# Mutating a minibinder against DNA polymerase III subunit theta

Our target is DNA polymerase III subunit theta from Dickeya.

Target sequence: MYNIAEKTEDERNKINVDLAASGVAYRERLNIPVIPKDIEEKQPEYLKTYFRERLEHYRQVSKTLPKADSPEYASMRDDVPPSK

Starting binder: DDDDDSASKKALYKKTAKELKSLYEAASDYLDELDDDDEDMKEFIKENKNFIKAMIKELEKAIKAS

In silico complex, binder last:
Amino acid sequence: MYNIAEKTEDERNKINVDLAASGVAYRERLNIPVIPKDIEEKQPEYLKTYFRERLEHYRQVSKTLPKADSPEYASMRDDVPPSK
Amino acid sequence: DDDDDSASKKALYKKTAKELKSLYEAASDYLDELDDDDEDMKEFIKENKNFIKAMIKELEKAIKAS
């Protein structure tokens, strides 16, 4: 089974909206300044509701995860030598 | 009974990681298609690729910790 279906312009637009929404939600998670409305206004008019729906989805997922700077994640940094 | 919450979260995290991996691949295509007149959006998308990779890592760590 392979997934090589040709992407329509509509499907590409939805993917780009999804991308933007995920980026907004993750910036919010890290307390990086972002203006969701400014990003929403760059999306096609017919997809602005979809943008808001995807943004809420990623916000929900982020809420259930440990915070990005939590001790659990800090101890697993790449510049820490592997423990033996 | 609330002791199956970790299984529901695990399934959610796996689904979300799959979605983000697909978005990461699509982001490269999107950047290739953008013209220079969308510099602000290009920079936004370039940063999103990094955030998506980091979120995938967080999701995968949370799956293992569950």
């Amino acid at each position: 089974m392979y997934n090589i279906a040709e992407k329509t312009e509509d499907e590409r637009n939805k993917i780009n909206v999804d991308l933007a929404a995920s980026g907004v939600a993750y910036r919010e998670r890290l307390n990086i300044p972002v203006i969701p409305k400014d990003i929403e206004e760059k999306q096609p008019e017919y997809l602005k509701t979809y943008f808001r729906e995807r943004l809420e989805h990623y916000r929900q997922v982020s809420k259930t995860l440990p915070k990005a700077d939590s001790p659990e994640y800090a101890s697993m940094r790449d510049d820490v030598p592997p423990s033996k | 009974d609330d002791d199956d919450d970790s299984a529901s979260k695990k399934a959610l995290y796996k689904k979300t990681a799959k979605e983000l991996k697909s978005l990461y691949e699509a982001a490269s295509d999107y950047l290739d298609e953008l013209d220079d007149d969308d510099e602000d959006m290009k920079e936004f998308i370039k940063e999103n690729k990094n955030f998506i990779k980091a979120m995938i890592k967080e999701l995968e760590k949370a799956i293992k910790a569950s």

Every structure and every change in binding here is a computed prediction, not a laboratory measurement.

## Step 1: A26D

Once A26D is made, the predicted interaction with the target stays about as strong as in the starting design. The alanine, on the binder's first helix, only grazes the target's I15 and L19. Aspartate rests against I15 and forms a salt bridge with the target's K7, but the pose shifts, and losses elsewhere may cancel that gain. The starting design remains the current lead.

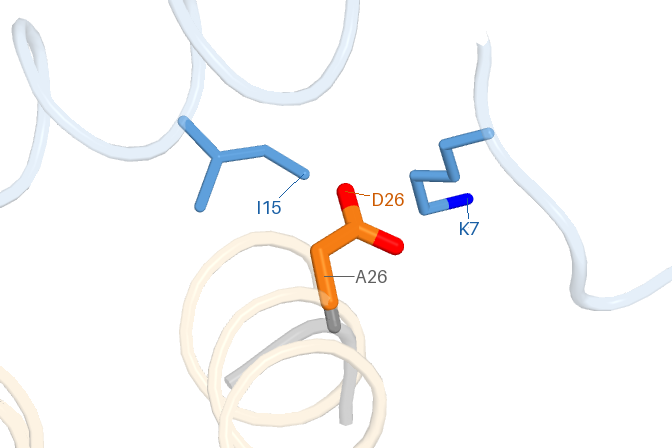
A26D beside the target's K7 and I15, with the old side chain gray, the new one orange and target residues blue. These views use one predicted model apiece and draw its polar contacts as dashes; the text follows the consensus of the predictions, so the two can differ.

## Step 2: L23Q+E58K

The L23Q+E58K variant's affinity is estimated to be far lower than the current lead's. In the lead, L23 lies against the target's D18 and L19, while E58, on the second helix, hydrogen-bonds to the target's Y26 and pairs with its R29. The variant cannot be placed reliably, so lost hydrophobic packing and repulsion from R29 are only plausible explanations.

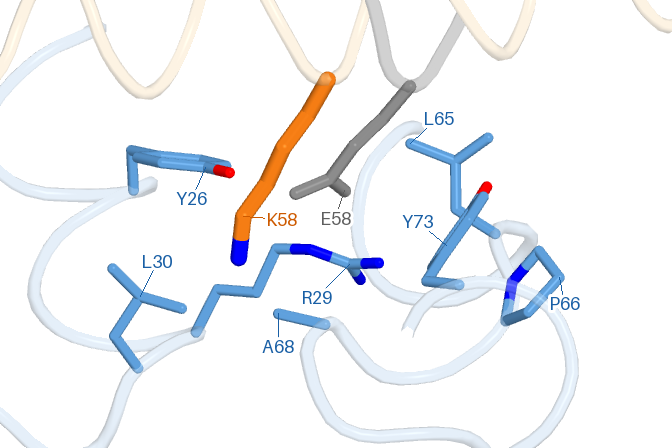
E58K overlaid on the earlier pose, near the target's Y26, R29 and Y73.

## Step 3: A65R

What A65R does to predicted binding is leave it essentially as is. Neither side chain, at the end of the binder's second helix, keeps in touch with the target, which probably explains the indifference. We stay with the current lead.

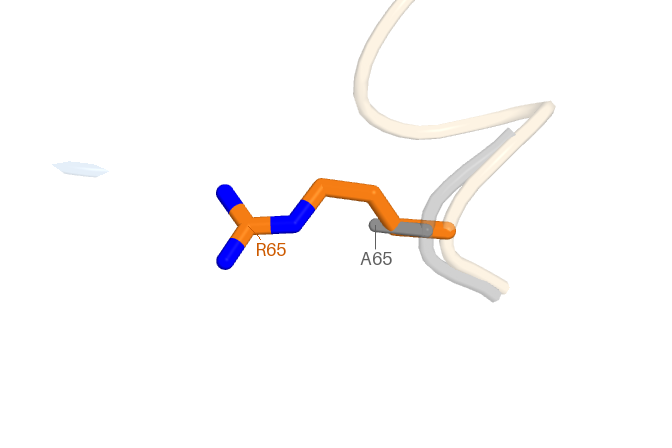
A65R, with no target residue near enough to draw.

## Step 4: L23G+Y30S

After L23G+Y30S, the binder is expected to hold on far more loosely than the current lead, and no dependable pose emerges. Both mutations shrink first-helix side chains: L23 meets the target's D18 and L19, and Y30 its N16. Glycine may also destabilize the helix.

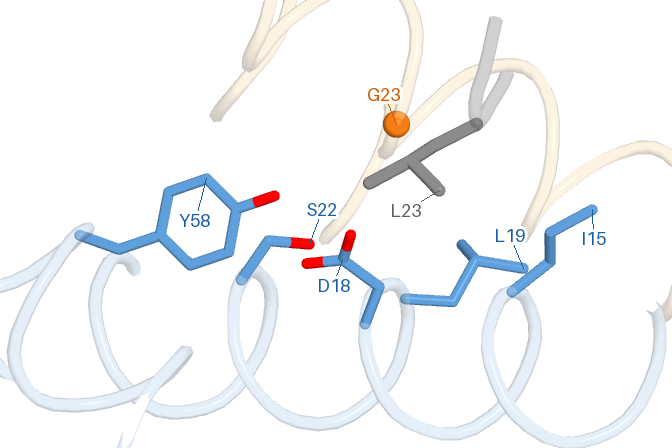
L23G overlaid on the earlier pose, near the target's D18, L19 and Y58.

## Step 5: L23H+E47Q

For L23H+E47Q, the predicted call is far worse, again without a trustworthy pose. Glutamine removes the charge that binder E47 offers the target's R27, and histidine puts a polar ring in place of leucine. Every variant replacing L23 has now fared badly, which suggests that it matters, though it never changes alone.

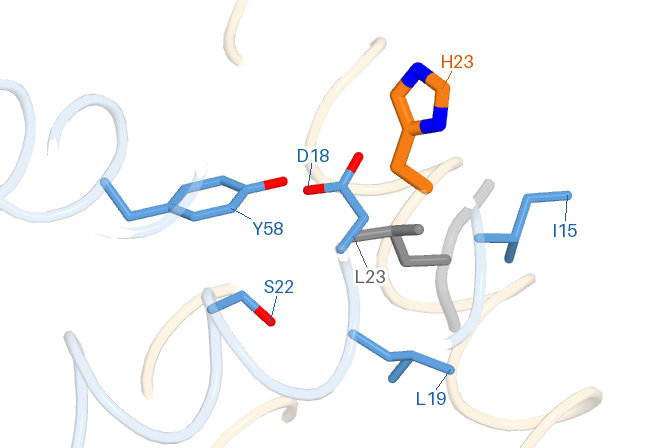
L23H overlaid on the earlier pose, near the target's D18, L19 and S22.

## Step 6: Y30M+L59I

Of the current lead and the Y30M+L59I variant, the better predicted binder is the lead. Methionine still meets the target's N16, and isoleucine its L65, so the local contacts explain little. Elsewhere, the binder's F44 and N48 lose contacts with the target's R27, which may contribute.

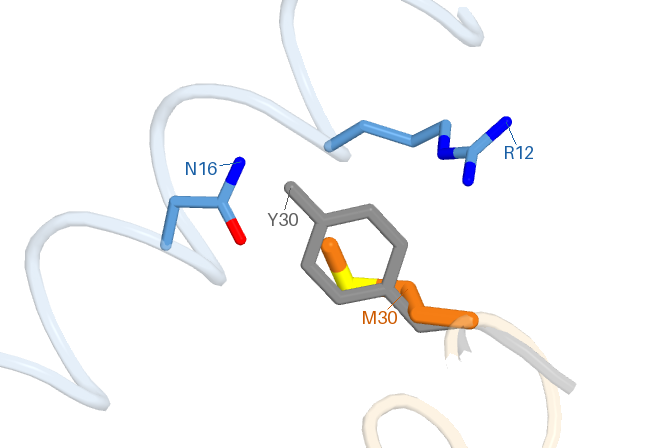
Y30M beside the target's R12 and N16.

## Step 7: E33W+M55V

Once E33W+M55V is made, the modelled interaction is undermined. Position 33 trades a salt bridge with the target's R12 for packing against its I4, A5 and R12. The shorter valine at 55 keeps the target's Y26 but loses V61, and binder E58 lets go of Y26. The added contacts apparently cannot make up for these losses.

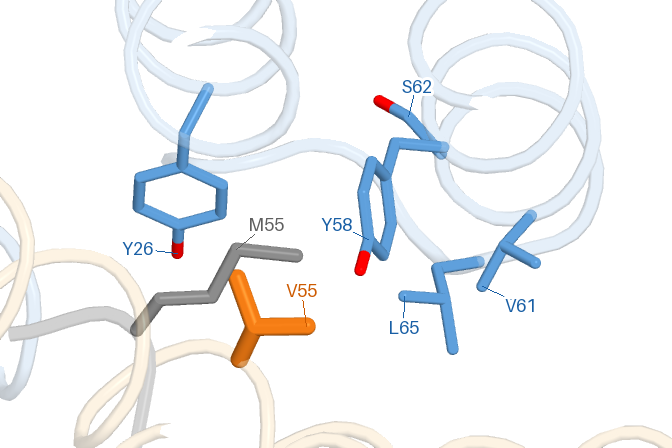
M55V among the target's Y26, Y58 and V61.

## Step 8: E19S

The E19S variant's affinity is estimated to be lower than the current lead's. From the first helix, glutamate forms a salt bridge with the target's R54 and a hydrogen bond with its H57. Serine makes no lasting contact, so this single mutation suggests that charge and reach are useful here.

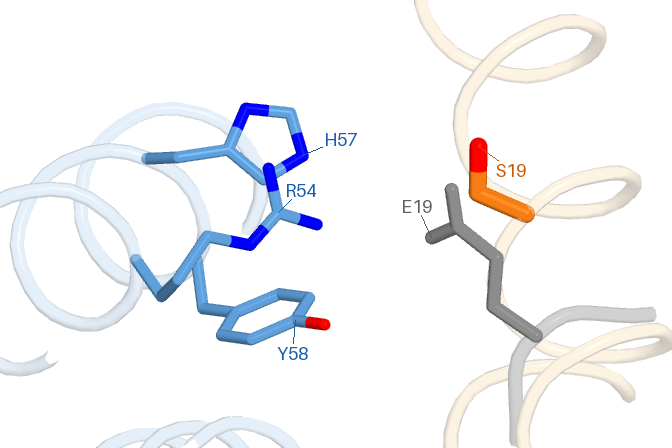
E19S facing the target's R54, H57 and Y58.

## Step 9: A27W+E58K

What A27W+E58K does to predicted binding is weaken it greatly. Tryptophan replaces a small alanine against the target's L19 and extends to its G23. Lysine leaves the target's Y26, R29 and Y73 for S75, M76 and a salt bridge with D79. The pose shifts, and binder Y13 loses its hydrogen bonds to the target's T64. Bulk, charge reversal or both may be displacing the binder.

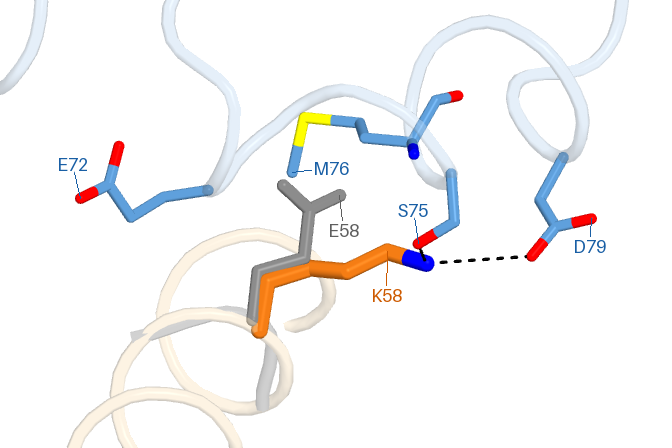
E58K with the target's S75, M76 and D79.

## Step 10: K61A

After K61A, the binder is predicted to hold on about as tightly as the current lead, which we keep. This lysine, late in the second helix, only brushes the target's Y73 and M76. Alanine makes no steady contact, but there seems to be little to lose.

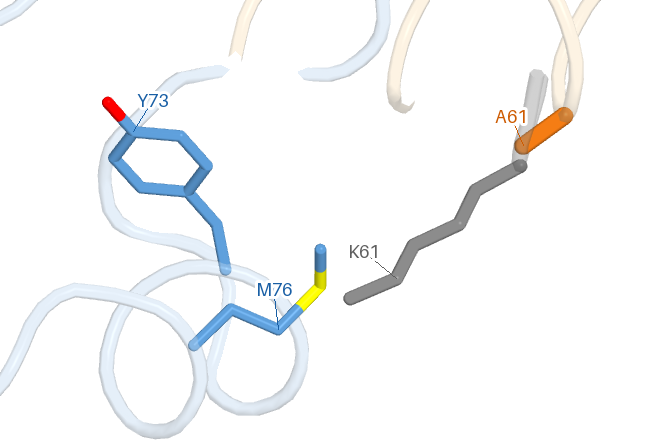
K61A near the target's Y73 and M76.

## Step 11: Y30L+K61I

For Y30L+K61I, the predicted call is better, and this becomes the current lead. Position 30 moves from the target's N16 to its R12 and I15, while isoleucine at 61 settles against the target's E72, Y73 and M76, where lysine hardly engages. Hydrophobic packing at either site could explain the gain; we cannot separate them.

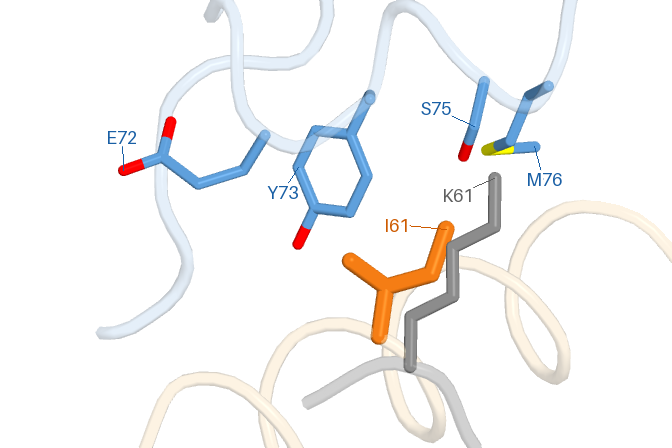
K61I beside the target's E72, Y73 and M76.

## Step 12: E19D+E58L

Between the current lead and E19D+E58L, the prediction favors the lead. Aspartate keeps the charge at 19 yet loses the target's R54 and H57, presumably because it is too short. Leucine at 58 still touches the target's Y26, R29 and Y73, but its side chain offers neither a hydrogen bond nor a salt bridge.

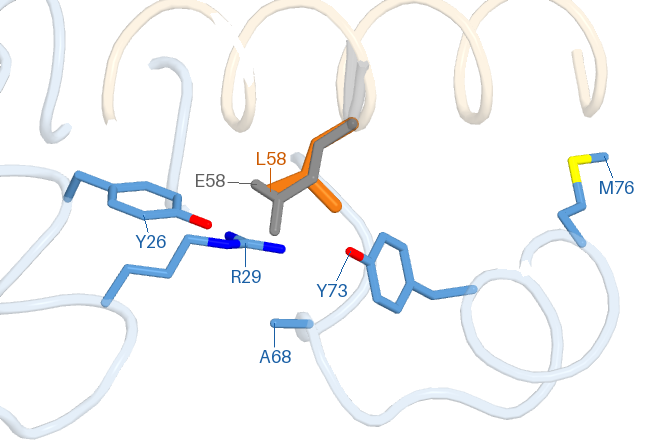
E58L among the target's Y26, R29 and Y73.

## Step 13: K57D+L59F

Once K57D+L59F is made on the second helix, the computed interaction weakens. Position 57 touches the target's M76 with either charge, and phenylalanine at 59 adds the target's V61 to the existing contact with L65. These contacts do not explain the decline.

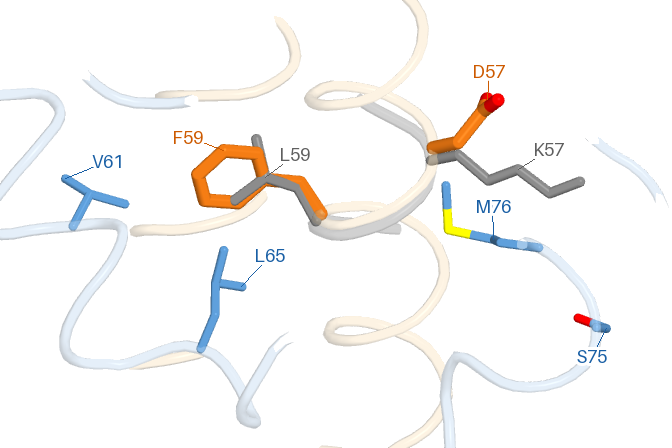
L59F and K57D with the target's V61, L65 and M76.

## Step 14: I52F+L59F

The I52F+L59F variant's affinity is estimated to fall below the current lead's. Position 52 goes from skimming the target's L19 and S22 to pressing against them, and F59 again reaches the target's V61. However, binder L23 loses the target's L19, and binder N48 its hydrogen bond to the target's R27. Perhaps the larger rings disturb the surrounding fit.

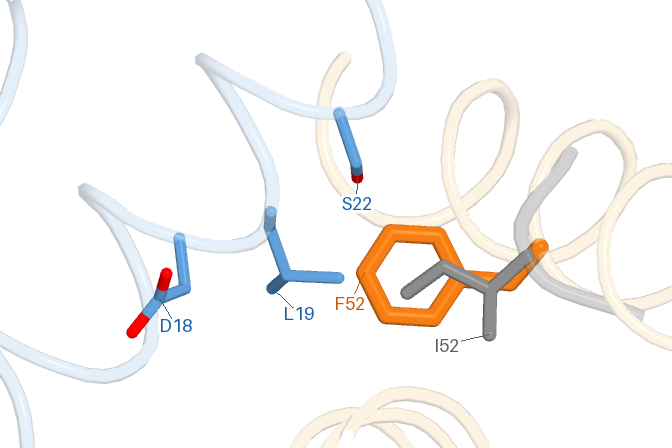
I52F beside the target's D18, L19 and S22.

## Step 15: L59Y

What L59Y does to modelled binding is weaken it. Tyrosine reaches the target's V61 as well as L65, but the binder's N48 and E58 lose hydrogen bonds to the target's R27 and Y26, respectively. Together with the phenylalanine variants, this suggests that an aromatic ring fits poorly at 59.

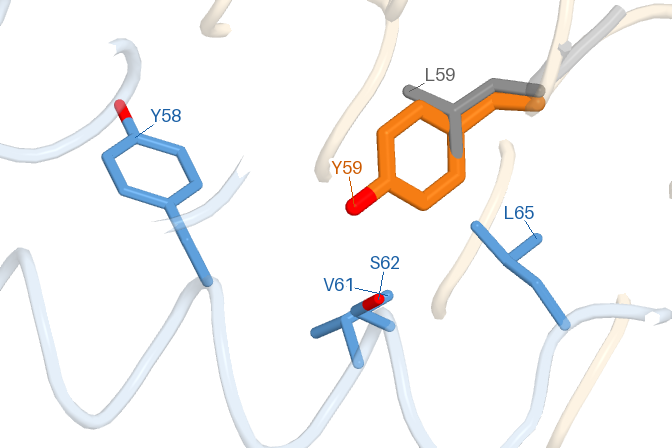
L59Y among the target's Y58, V61 and L65.

## Step 16: L30Q+E58D

After L30Q+E58D, the binder is expected to grip far more loosely than the current lead. Glutamine puts a polar group where leucine meets the target's R12 and I15, and aspartate shortens the acid facing its Y26 and R29. With no reliable pose, this step alone cannot tell us which matters more.

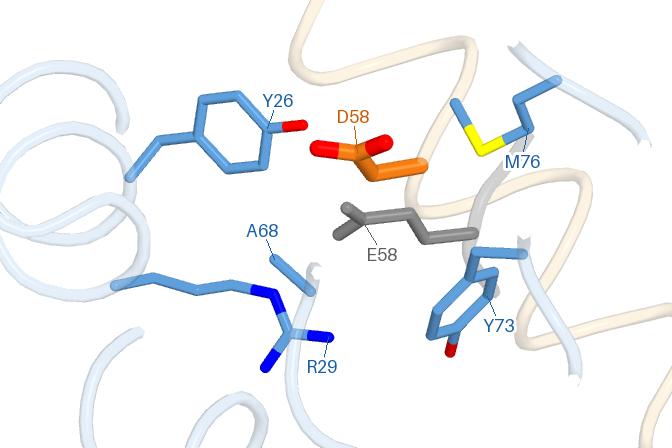
E58D overlaid on the earlier pose, near the target's Y26, R29 and Y73.

## Step 17: Y13W+M55F

For Y13W+M55F, the computed call is better, and both mutations join the current lead. Tryptophan, on the first helix, gives up the target's V61 but still lies against T64 and L65, with a hydrogen bond to T64. Phenylalanine at 55 keeps the target's Y26 and adds its Y58. A ring meeting two tyrosines is an appealing explanation, but either mutation could be responsible.

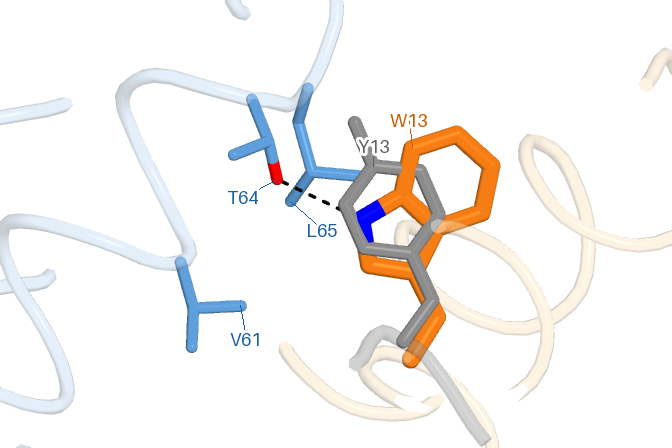
Y13W beside the target's V61, T64 and L65.

## Step 18: N48H

Of the current lead and the N48H variant, the better predicted binder is the variant, so we carry it forward. Both side chains lie against the target's L19 from the second helix, and asparagine has already lost its hydrogen bond to the target's R27. The ring may fill the space better, though the unchanged contacts leave the reason open.

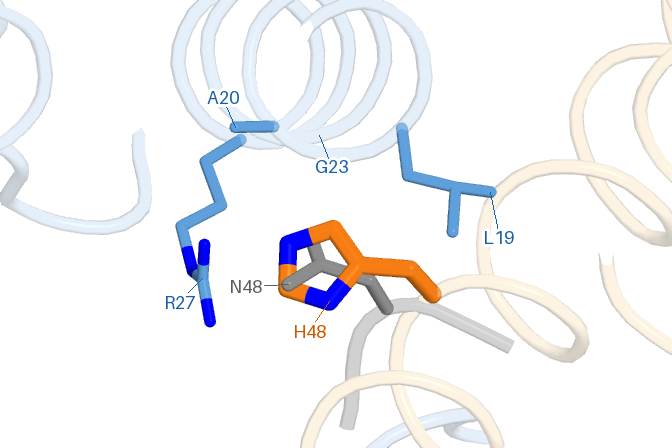
N48H near the target's L19, A20, G23 and R27.

## Step 19: I52V+E58D

Once I52V+E58D is made, the predicted interaction is roughly preserved, and the current lead stays. Valine, like isoleucine, only skims the target's L19 and S22. Aspartate loses some packing but keeps the hydrogen bonds to the target's Y26 and Y73 and the salt bridge with R29. That points toward L30Q as the trouble in step 16, although the surrounding sequence differs.

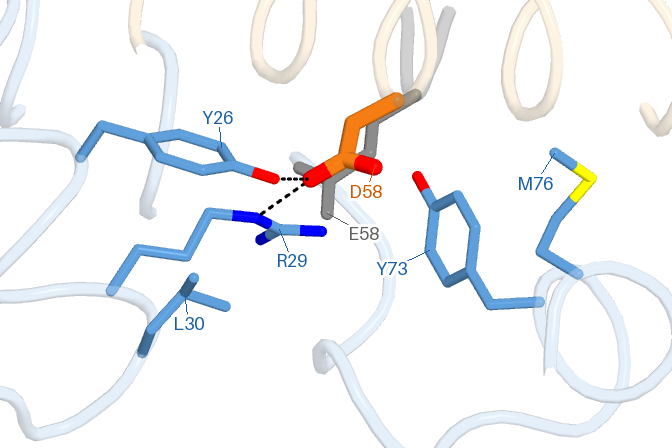
E58D among the target's Y26, R29 and Y73.

## The design with Y13W+Y30L+N48H+M55F+K61I

The best design overall comes from step 18. It has a confidently modelled interface and is predicted to bind far better than the start.

Final sequence: DDDDDSASKKALWKKTAKELKSLYEAASDLLDELDDDDEDMKEFIKEHKNFIKAFIKELEIAIKAS

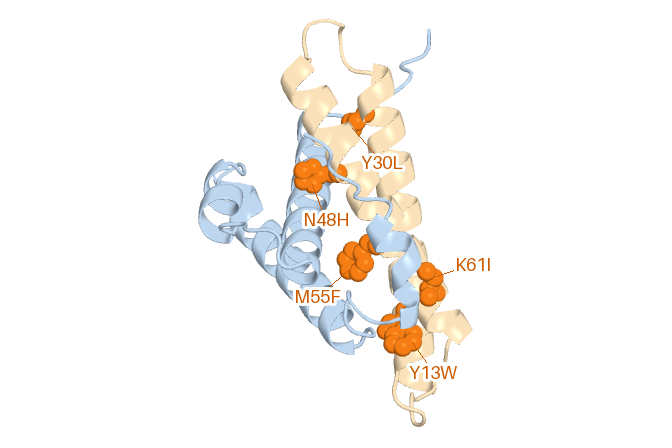
The final complex, with the target pale blue, the binder pale orange and side chains that differ from the start as orange spheres.

So what does this target want? On the binder's first helix, the predictions favor leucines at 23 and 30, against the target's surface from R12 to L19, and a glutamate at 19 long enough to reach its R54 and H57. An aromatic hydrogen-bond donor at 13 suits the target's T64 and L65.

On the second helix, they favor histidine at 48, phenylalanine at 55 by the target's Y26 and Y58, an acid at 58 for its Y26 and R29, leucine at 59, and isoleucine at 61 by its Y73 and M76. The gains at 30 and 61, and at 13 and 55, are known only as pairs. The binder's F44, E47 and F51 also line the interface, but none is tested alone.

The predictions discourage shortening binder position 19 or placing a ring at 59. With less certainty, because the mutations come paired, they also disfavor polar or tiny residues at 23 and 30, bulk at 27, valine at 55, and losing the acid at 58. Above all, they do not reward extra contacts for their own sake: several variants touch new target residues, give up established partners, and come out behind.